Target, a DUF4143 domain-containing protein from Eubacteriales: MENIIFNELIIRECSVDIGIVYGNEKNANGKVTPVAREIDFIATSGGKKTYIQSAYALETEEKAVIENKPFSLTGDSFPKIIVRHDIRKRWYDDKGILNISVIDFLLDDSLV

Starting minibinder: SRIERVRRRFLPILQVSDVDEALDALFDFYPDVSDAEIFQLAEAYVRESGSTESVESFYRRARRYRDRAAQ

The predicted pose of the binder on its target:
């Protein structure tokens, strides 16, 4: 699935990077500690940036939390997208993160 | 062109879906695809996928999905 998304971003003529974002998060003890997290794709085109995570499925709330965590560390309001295979209809969460199927992502070139 | 964009995405979509799912999604997104555009997709699919299905057979199947989505 990641290869499909990568190739599509290249077809759309984006510059594509694997991203590392840095920030602070509370651990299990409530202590704020420094962290680094990966973002699968950072797509840039014409000064626009889009953060993209890919997941085959997010079957549990725990998996969804883990997949969403890097987006909280970007420090900006650029678009954030989770491309997944376990949903049919796209939706935005309460933080404005788009959840979209890989099929719809490939068909809708207005997103990136 | 629209059909060129669809054609370039159809085989990648089939890596994560079956043909019926892919056609449903395609015509949900593009409900107004013409018969000529569907025929071009069928030709490209048969040529590029190595399918033993005839172009005419695929064309008829795809057209049924388009007509259902248009309703």
């Amino acid at each position: 699935m990641e290869n499909i998304i990568f190739n599509e971003l290249i077809i759309r003529e984006c510059s594509v990077d694997i991203g590392i974002v840095y920030g602070n998060e509370k651990n299990a003890n409530g202590k704020v500690t420094p962290v680094a997290r990966e973002i699968d794709f950072i797509a840039t085109s014409g000064g626009k940036k889009t953060y993209i995570q890919s997941a085959y499925a997010l079957e549990t709330e725990e998996k969804a939390v883990i997949e969403n965590k890097p987006f909280s560390l970007t420090g900006d309001s650029f678009p954030k997208i989770i491309v997944r295979h376990d949903i049919r209809k796209r939706w935005y969460d309460d933080k404005g993160i788009l959840n979209i199927s890989v099929i719809d992502f490939l068909l809708d070139d207005s997103l990136v | 062109s629209r059909i060129e964009r669809v054609r370039r995405r159809f085989l990648p979509i089939l890596q994560v879906s079956d043909v019926d799912e892919a056609l449903d999604a395609l015509f949900d997104f593009y409900p107004d695809v013409s018969d000529a555009e569907i025929f071009q997709l069928a030709e490209a699919y048969v040529r590029e996928s190595g399918s033993t299905e005839s172009v005419e057979s695929f064309y008829r199947r795809a057209r049924r999905y388009r007509d259902r989505a248009a309703q």

The site combines a hydrophobic patch on the target's helices (I4, V102, I103, L106, L107) with polar residues such as E8, H85, D108 and D109. On binder helix 1, R5 and R9 form salt bridges, while I13, Q15 and V16 pack against the patch. Helix 2 adds E21 and F29.

Every structure and binding outcome here is computed, not measured. Edits are always to the binder and are compared with the working design, the best so far.

## Trial 1

Q: I'm worried that P12G with Q15A might wreck binding. Should I be?

A: Yes, binding is predicted to worsen. In helix 1, P12 grazes target I4 and L106, and Q15 packs against I4. The variant has no reliable pose. Trimming both side chains may leave I4 poorly covered, and glycine may loosen the helix.

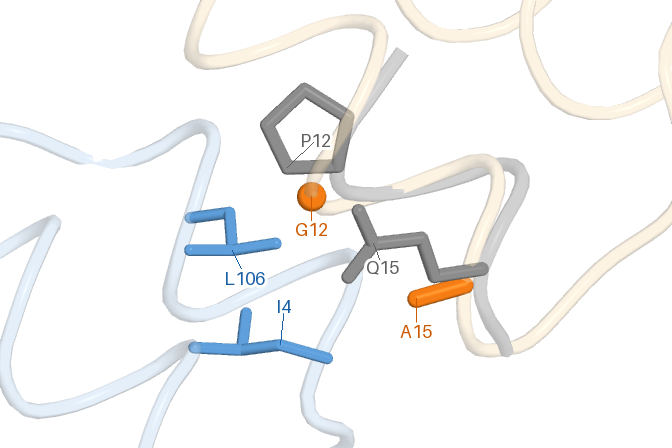
P12G and Q15A with target I4 and L106; in close-ups, old side chains are gray, new ones orange and target residues blue. In every panel, a dashed line is a polar contact in that particular model; the text counts only contacts that most of the models share.

## Trial 2

Q: My colleague thinks R8H with E21Y binds more poorly than the working design. Is that so?

A: No, predicted binding is comparable. Binder Y21 keeps the glutamate's contact with target I103 and adds H85 and R88, while H8 gives up a faint touch on target I11. Binder D24 gains a salt bridge to target R88, but helix 1 loses packing on L106 and V102. These changes may cancel, and neither edit is kept.

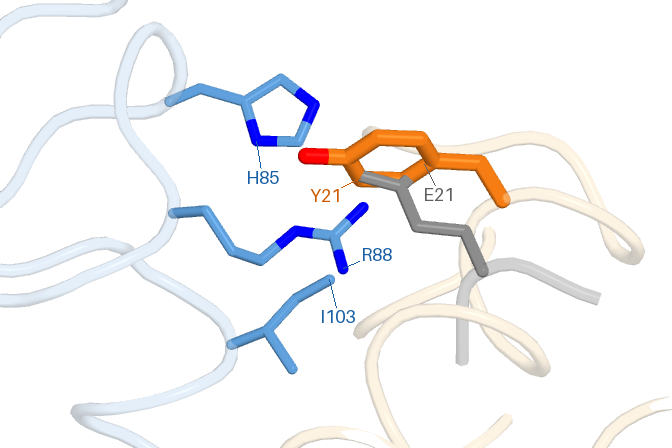
E21Y with target H85, R88 and I103.

## Trial 3

Q: If we introduced F29Y and A44F, should we expect the binder to improve?

A: No, expect no meaningful change. Like phenylalanine, Y29 packs against target L107 and D108, and it adds hydrogen bonds to D108 and the L107 backbone. Position 44, in helix 3, makes no lasting target contact either way. The contacts do not explain why the extra bonds bring no gain. The working design stands.

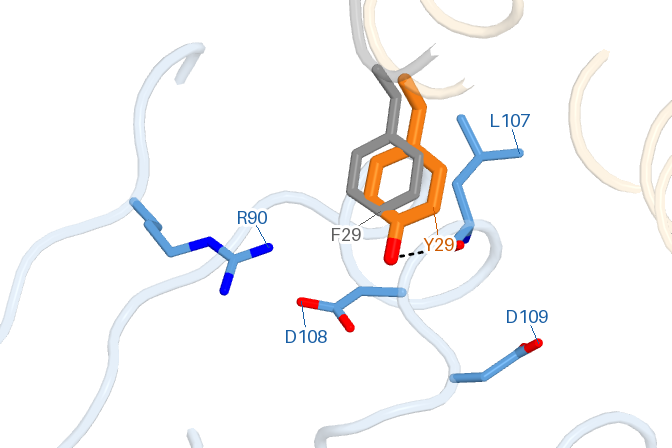
F29Y with target R90, L107, D108 and D109.

## Trial 4

Q: If you tried E21H with F29G, what would you anticipate for binding?

A: A predicted decline. Both edits alter helix 2, where E21 rests on target I103 and F29 on L107 and D108. The variant cannot be placed with confidence. Losing the ring could contribute, but its effect cannot be separated from the histidine's.

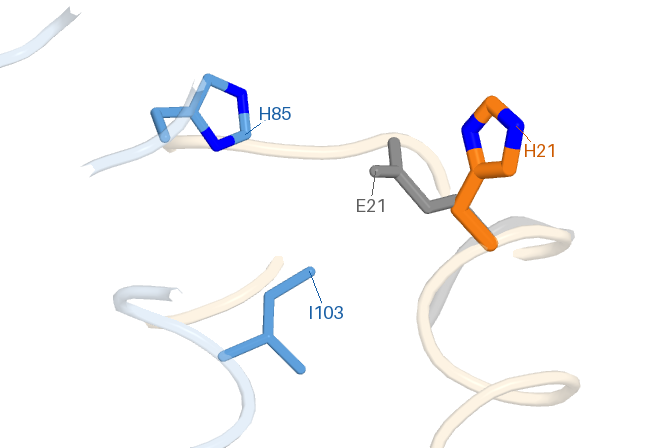
E21H overlaid on the earlier design's pose, with target H85 and I103.

## Trial 5

Q: Should I worry that R9F with S17G might spoil binding?

A: Yes, the prediction is for weaker binding, with an uncertain pose. Binder R9 pairs with target E8 and packs on L106, although it also sits near the positive target R12. Phenylalanine may be too bulky and nonpolar for these charged surroundings. Glycine could also loosen the loop where S17 brushes target I103.

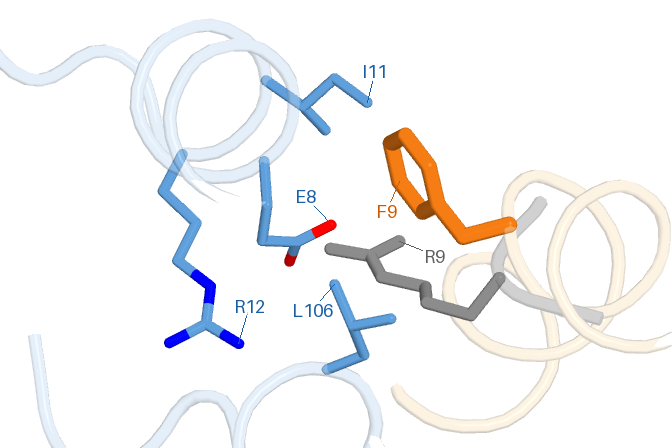
R9F overlaid on the earlier design's pose, with target E8, I11, R12 and L106.

## Trial 6

Q: Is my colleague right that V16L with L26G binds less well than the working design?

A: Yes, according to the prediction. Binder V16 fits against target H85 and V102, with a backbone hydrogen bond to H85, while L26 only skims L107. No dependable pose emerges. Leucine may crowd valine's space, or glycine may destabilize helix 2.

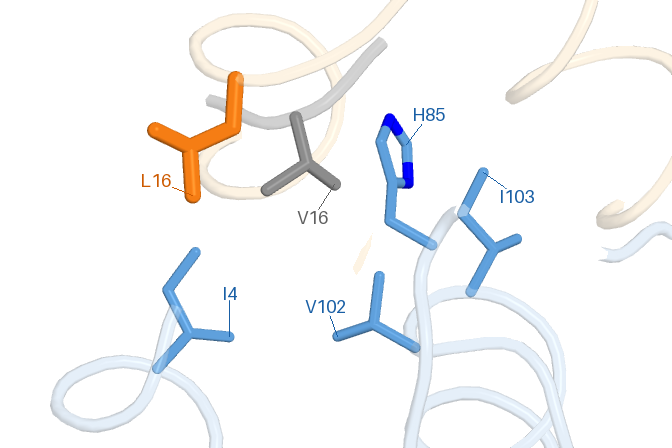
V16L with target I4, H85, V102 and I103.

## Trial 7

Q: Should we expect an improvement from I13V with V16Y?

A: No, expect a decline. Binder I13 sits centrally, against target I103, L106 and L107. Valine shortens it by one carbon, while tyrosine puts a large ring where V16 meets target H85 and V102. Crowding there is plausible, but the pose is too uncertain to confirm it.

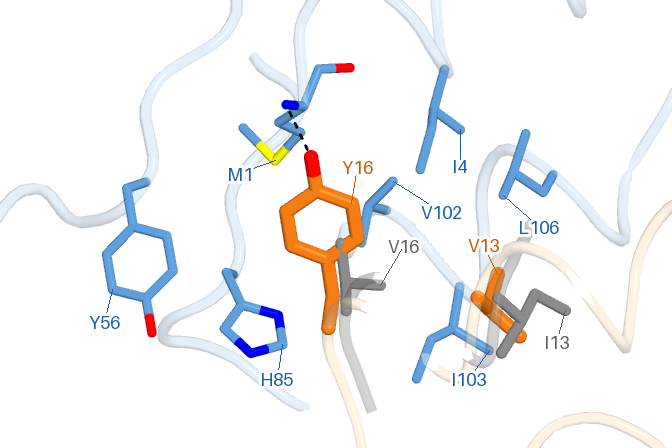
V16Y and I13V with target M1, I4, Y56, H85, V102, I103 and L106.

## Trial 8

Q: What outcome would you anticipate from R9H with V16D?

A: Binding is predicted to fall, and no clear pose remains. Histidine lacks the reach and steady charge with which R9 engages target E8. Aspartate brings a negative charge to where V16 packs on hydrophobic target V102, which would probably be costly to bury.

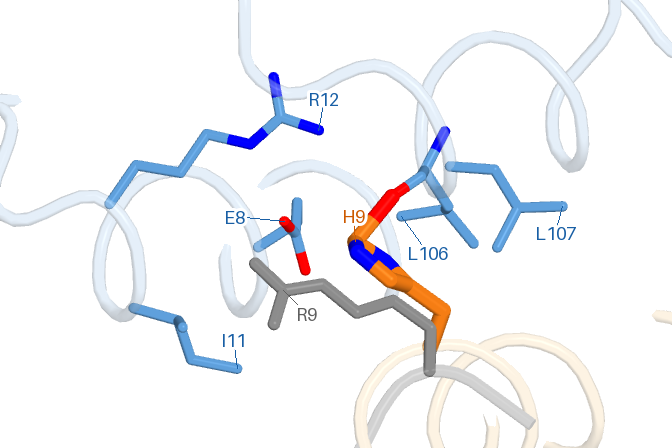
R9H with target E8, I11, R12, L106 and L107.

## Trial 9

Q: I'm concerned that R5K with R9E could damage binding. Should I be?

A: Yes, modelled binding worsens, without a trustworthy pose. The two binder arginines form salt bridges, R5 with target D109 and R9 with target E8. Lysine retains the charge, whereas glutamate reverses it. Repulsion from the target's acids seems the likelier problem, though neither edit is tested alone.

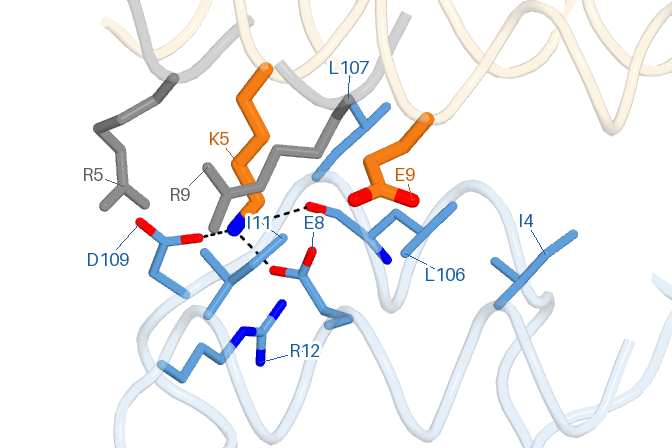
R9E and R5K with target I4, E8, I11, R12, L106, L107 and D109.

## Trial 10

Q: A colleague believes R9T with F29G weakens binding. Do you agree?

A: No, computed binding is about the same. Binder T9 keeps only the packing on target L106, and G29 loses steady contact. The pose shifts: binder R8 takes over the salt bridge to target E8 and packs on I11, and binder V6 meets L107, while I13, Q15 and V16 each lose a contact. This rearrangement may compensate, suggesting that neither R9 nor F29 is indispensable. The edits are not kept.

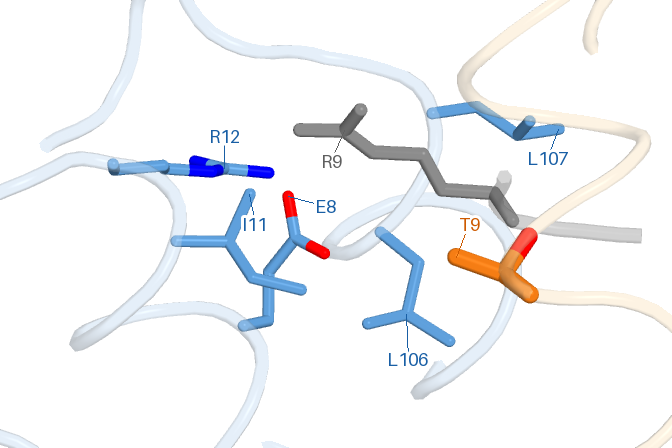
R9T with target E8, I11, R12, L106 and L107.

## Trial 11

Q: Would you expect I13V with Y30V to improve the binder?

A: No, a decline is expected. Valine shortens the side chain facing target I103, L106 and L107, and replaces a loop tyrosine that just reaches L107. The variant's placement is doubtful. Shrinking both may leave too little packing around L107, but neither edit can be blamed individually.

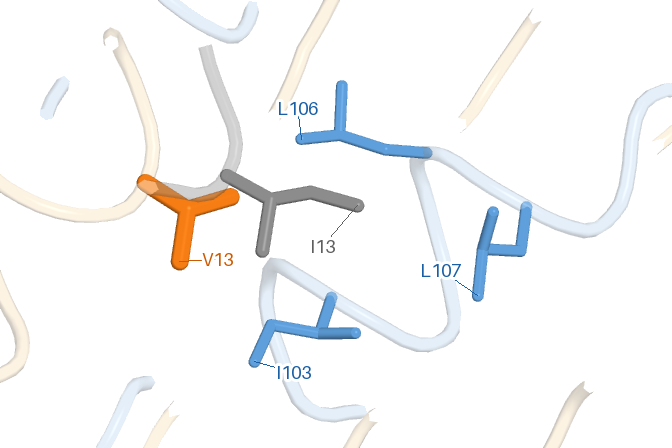
I13V with target I103, L106 and L107.

## Trial 12

Q: If you tried E21L with A25L, how do you think binding would fare?

A: It is predicted to decline, with no convincing pose. On helix 2, E21 packs against target I103, and A25 lightly touches I103 and L107. Leucine suits such neighbours chemically, but position 25 may lack room for it. Size alone is an unlikely explanation at 21, where tyrosine was tolerated.

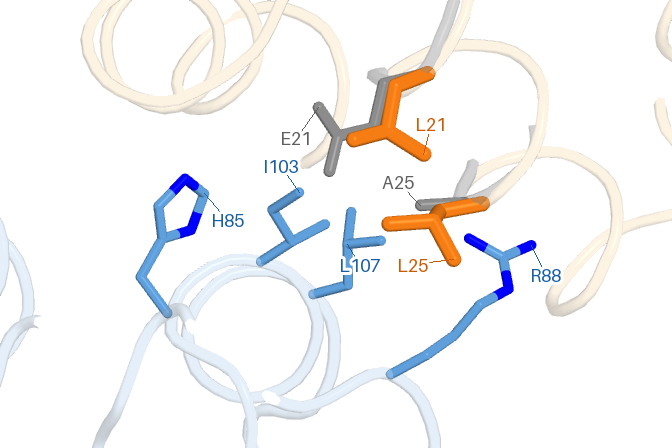
A25L and E21L overlaid on the earlier design's pose, with target H85, R88, I103 and L107.

## Trial 13

Q: I'm worried that P12A with F29Y might wreck binding. Should I be?

A: No, predicted binding improves greatly, and both edits enter the working design. Binder Y29 still packs on target L107 and D108, and now hydrogen bonds to R90 and D104. A12 grazes target I4 and L106 as proline did. Binder R9 gains a salt bridge to target D109 and packing on L107, and binder R8 packs on I11, though I13 loses L106.

F29Y brought no gain alongside A44F. Replacing proline may let helix 1 settle into a better fit, but alanine's share is not isolated.

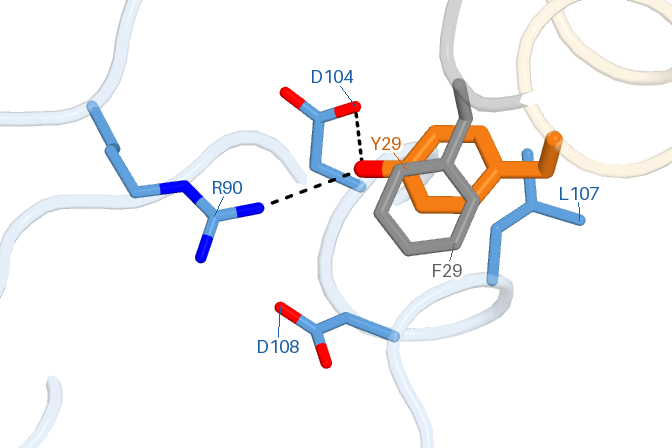
F29Y with target R90, D104, L107 and D108.

## Trial 14

Q: My colleague expects R9I with I13N to bind more poorly than the working design. Is that right?

A: Yes, predicted binding is far worse, and the pose becomes unreliable. Isoleucine cannot reproduce R9's salt bridges to target E8 and D109, or its side-chain hydrogen bonding. Asparagine puts a polar amide where I13 packs against target I103 and L107. Each position plausibly receives unsuitable chemistry.

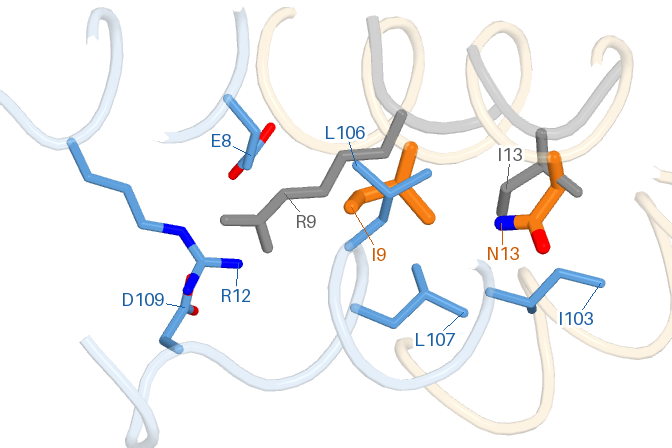
R9I and I13N overlaid on the earlier design's pose, with target E8, R12, I103, L106, L107 and D109.

## Trial 15

Q: If we introduced I13P and Y29K, should we expect better binding?

A: No, expect a steep decline, with no well-defined pose. Proline probably distorts helix 1 where I13 meets target I103 and L107. Lysine removes the ring that packs on target L107 and D108, along with the hydroxyl suited to bonding with R90 and D104. Either could be responsible.

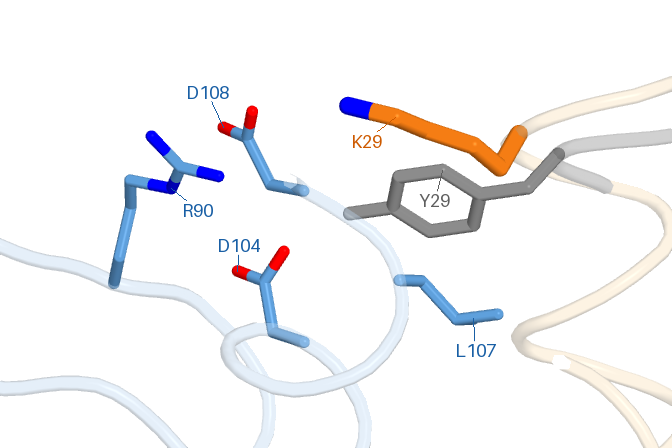
Y29K with target R90, D104, L107 and D108.

## Trial 16

Q: What would you anticipate for binding from I13V with S17A?

A: A predicted improvement, and both edits are carried forward. Binder V13 packs on target I103 and L107 and restores contact with L106. A17, like serine, only brushes I103. Meanwhile binder R9 loses its hydrogen bond to the L106 backbone, and V16 its packing on H85.

Valine may fit the patch more neatly now, and alanine may suit its hydrophobic edge. I13V appeared in two poorer variants, so its value probably depends on the accompanying residues.

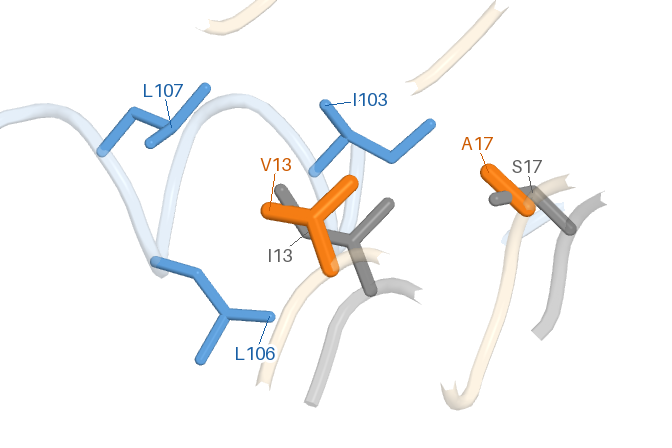
I13V and S17A with target I103, L106 and L107.

## Trial 17

Q: Should I worry about what R9Y with Q15N might do to binding?

A: Yes, a large loss is predicted, and the pose is uncertain. Tyrosine replaces the arginine that pairs with target E8 and D109 and packs on L107. As with phenylalanine and histidine, a ring may fit poorly here. Asparagine may also be too short to preserve Q15's packing on target I4.

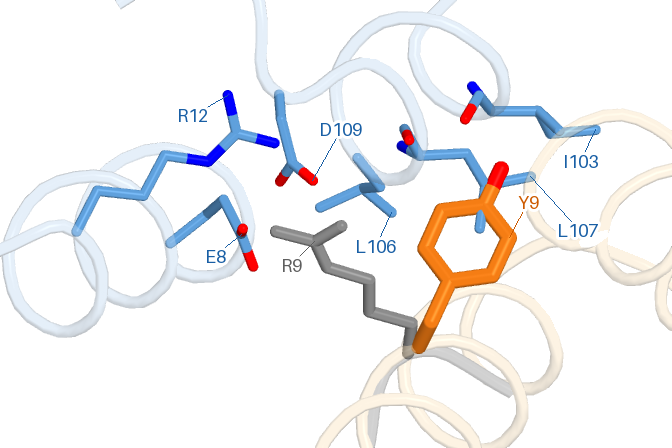
R9Y overlaid on the earlier design's pose, with target E8, R12, I103, L106, L107 and D109.

## Trial 18

Q: My colleague thinks R9Q with D28Q binds more poorly than the working design. What is your opinion?

A: It is predicted to bind more strongly, and both edits are kept. Binder Q9 gives up arginine's salt bridges, but hydrogen bonds to target D109 and the L106 backbone and still packs on L107. Being neutral, it also avoids repulsion from target R12, which may help. Position 28 makes no lasting target contact before or after, though removing its negative charge could contribute indirectly.

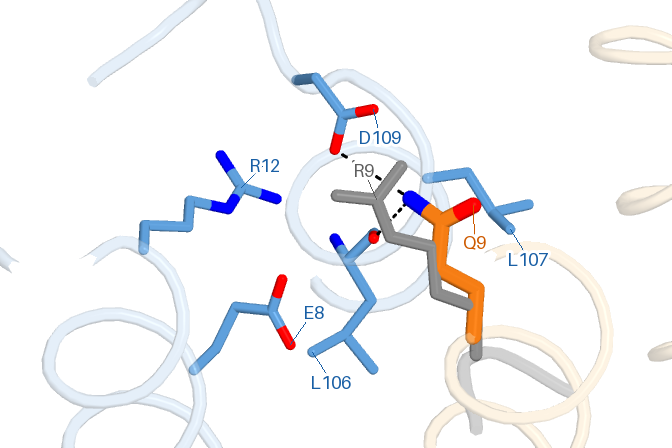
R9Q with target E8, R12, L106, L107 and D109.

## What the predictions favor

The best design carries R9Q, P12A, I13V, S17A, D28Q and F29Y. Its interface is modelled with confidence, and its predicted binding is far better than that of the start.

Final sequence: SRIERVRRQFLAVLQVADVDEALDALFQYYPDVSDAEIFQLAEAYVRESGSTESVESFYRRARRYRDRAAQ

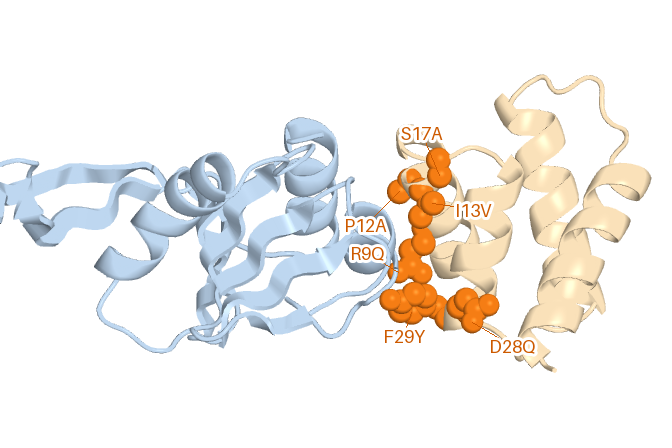
The final complex, with the target pale blue, the binder pale orange and side chains that differ from the start as orange spheres.

The predictions favor compact hydrophobic side chains at the centre of the interface: binder A12 on target L106, V13 across I103, L106 and L107, and V16 on V102, with its backbone bonded to H85. Binder Q15 and E21 add packing on target I4 and I103.

Around this core, they favor polar partners. Binder R5 and R8 form salt bridges with target D109 and E8. Position 9 does well with a flexible, neutral hydrogen bonder such as glutamine. At 29, tyrosine combines packing on target L107 with hydrogen bonds to R90 and D104.

The choices to avoid are rings, isoleucine or glutamate at binder position 9, asparagine or proline at 13, larger or charged residues at 16, shorter ones at 15, and lysine at 29. All come from paired edits, so the predictions disfavor these combinations more firmly than any single residue.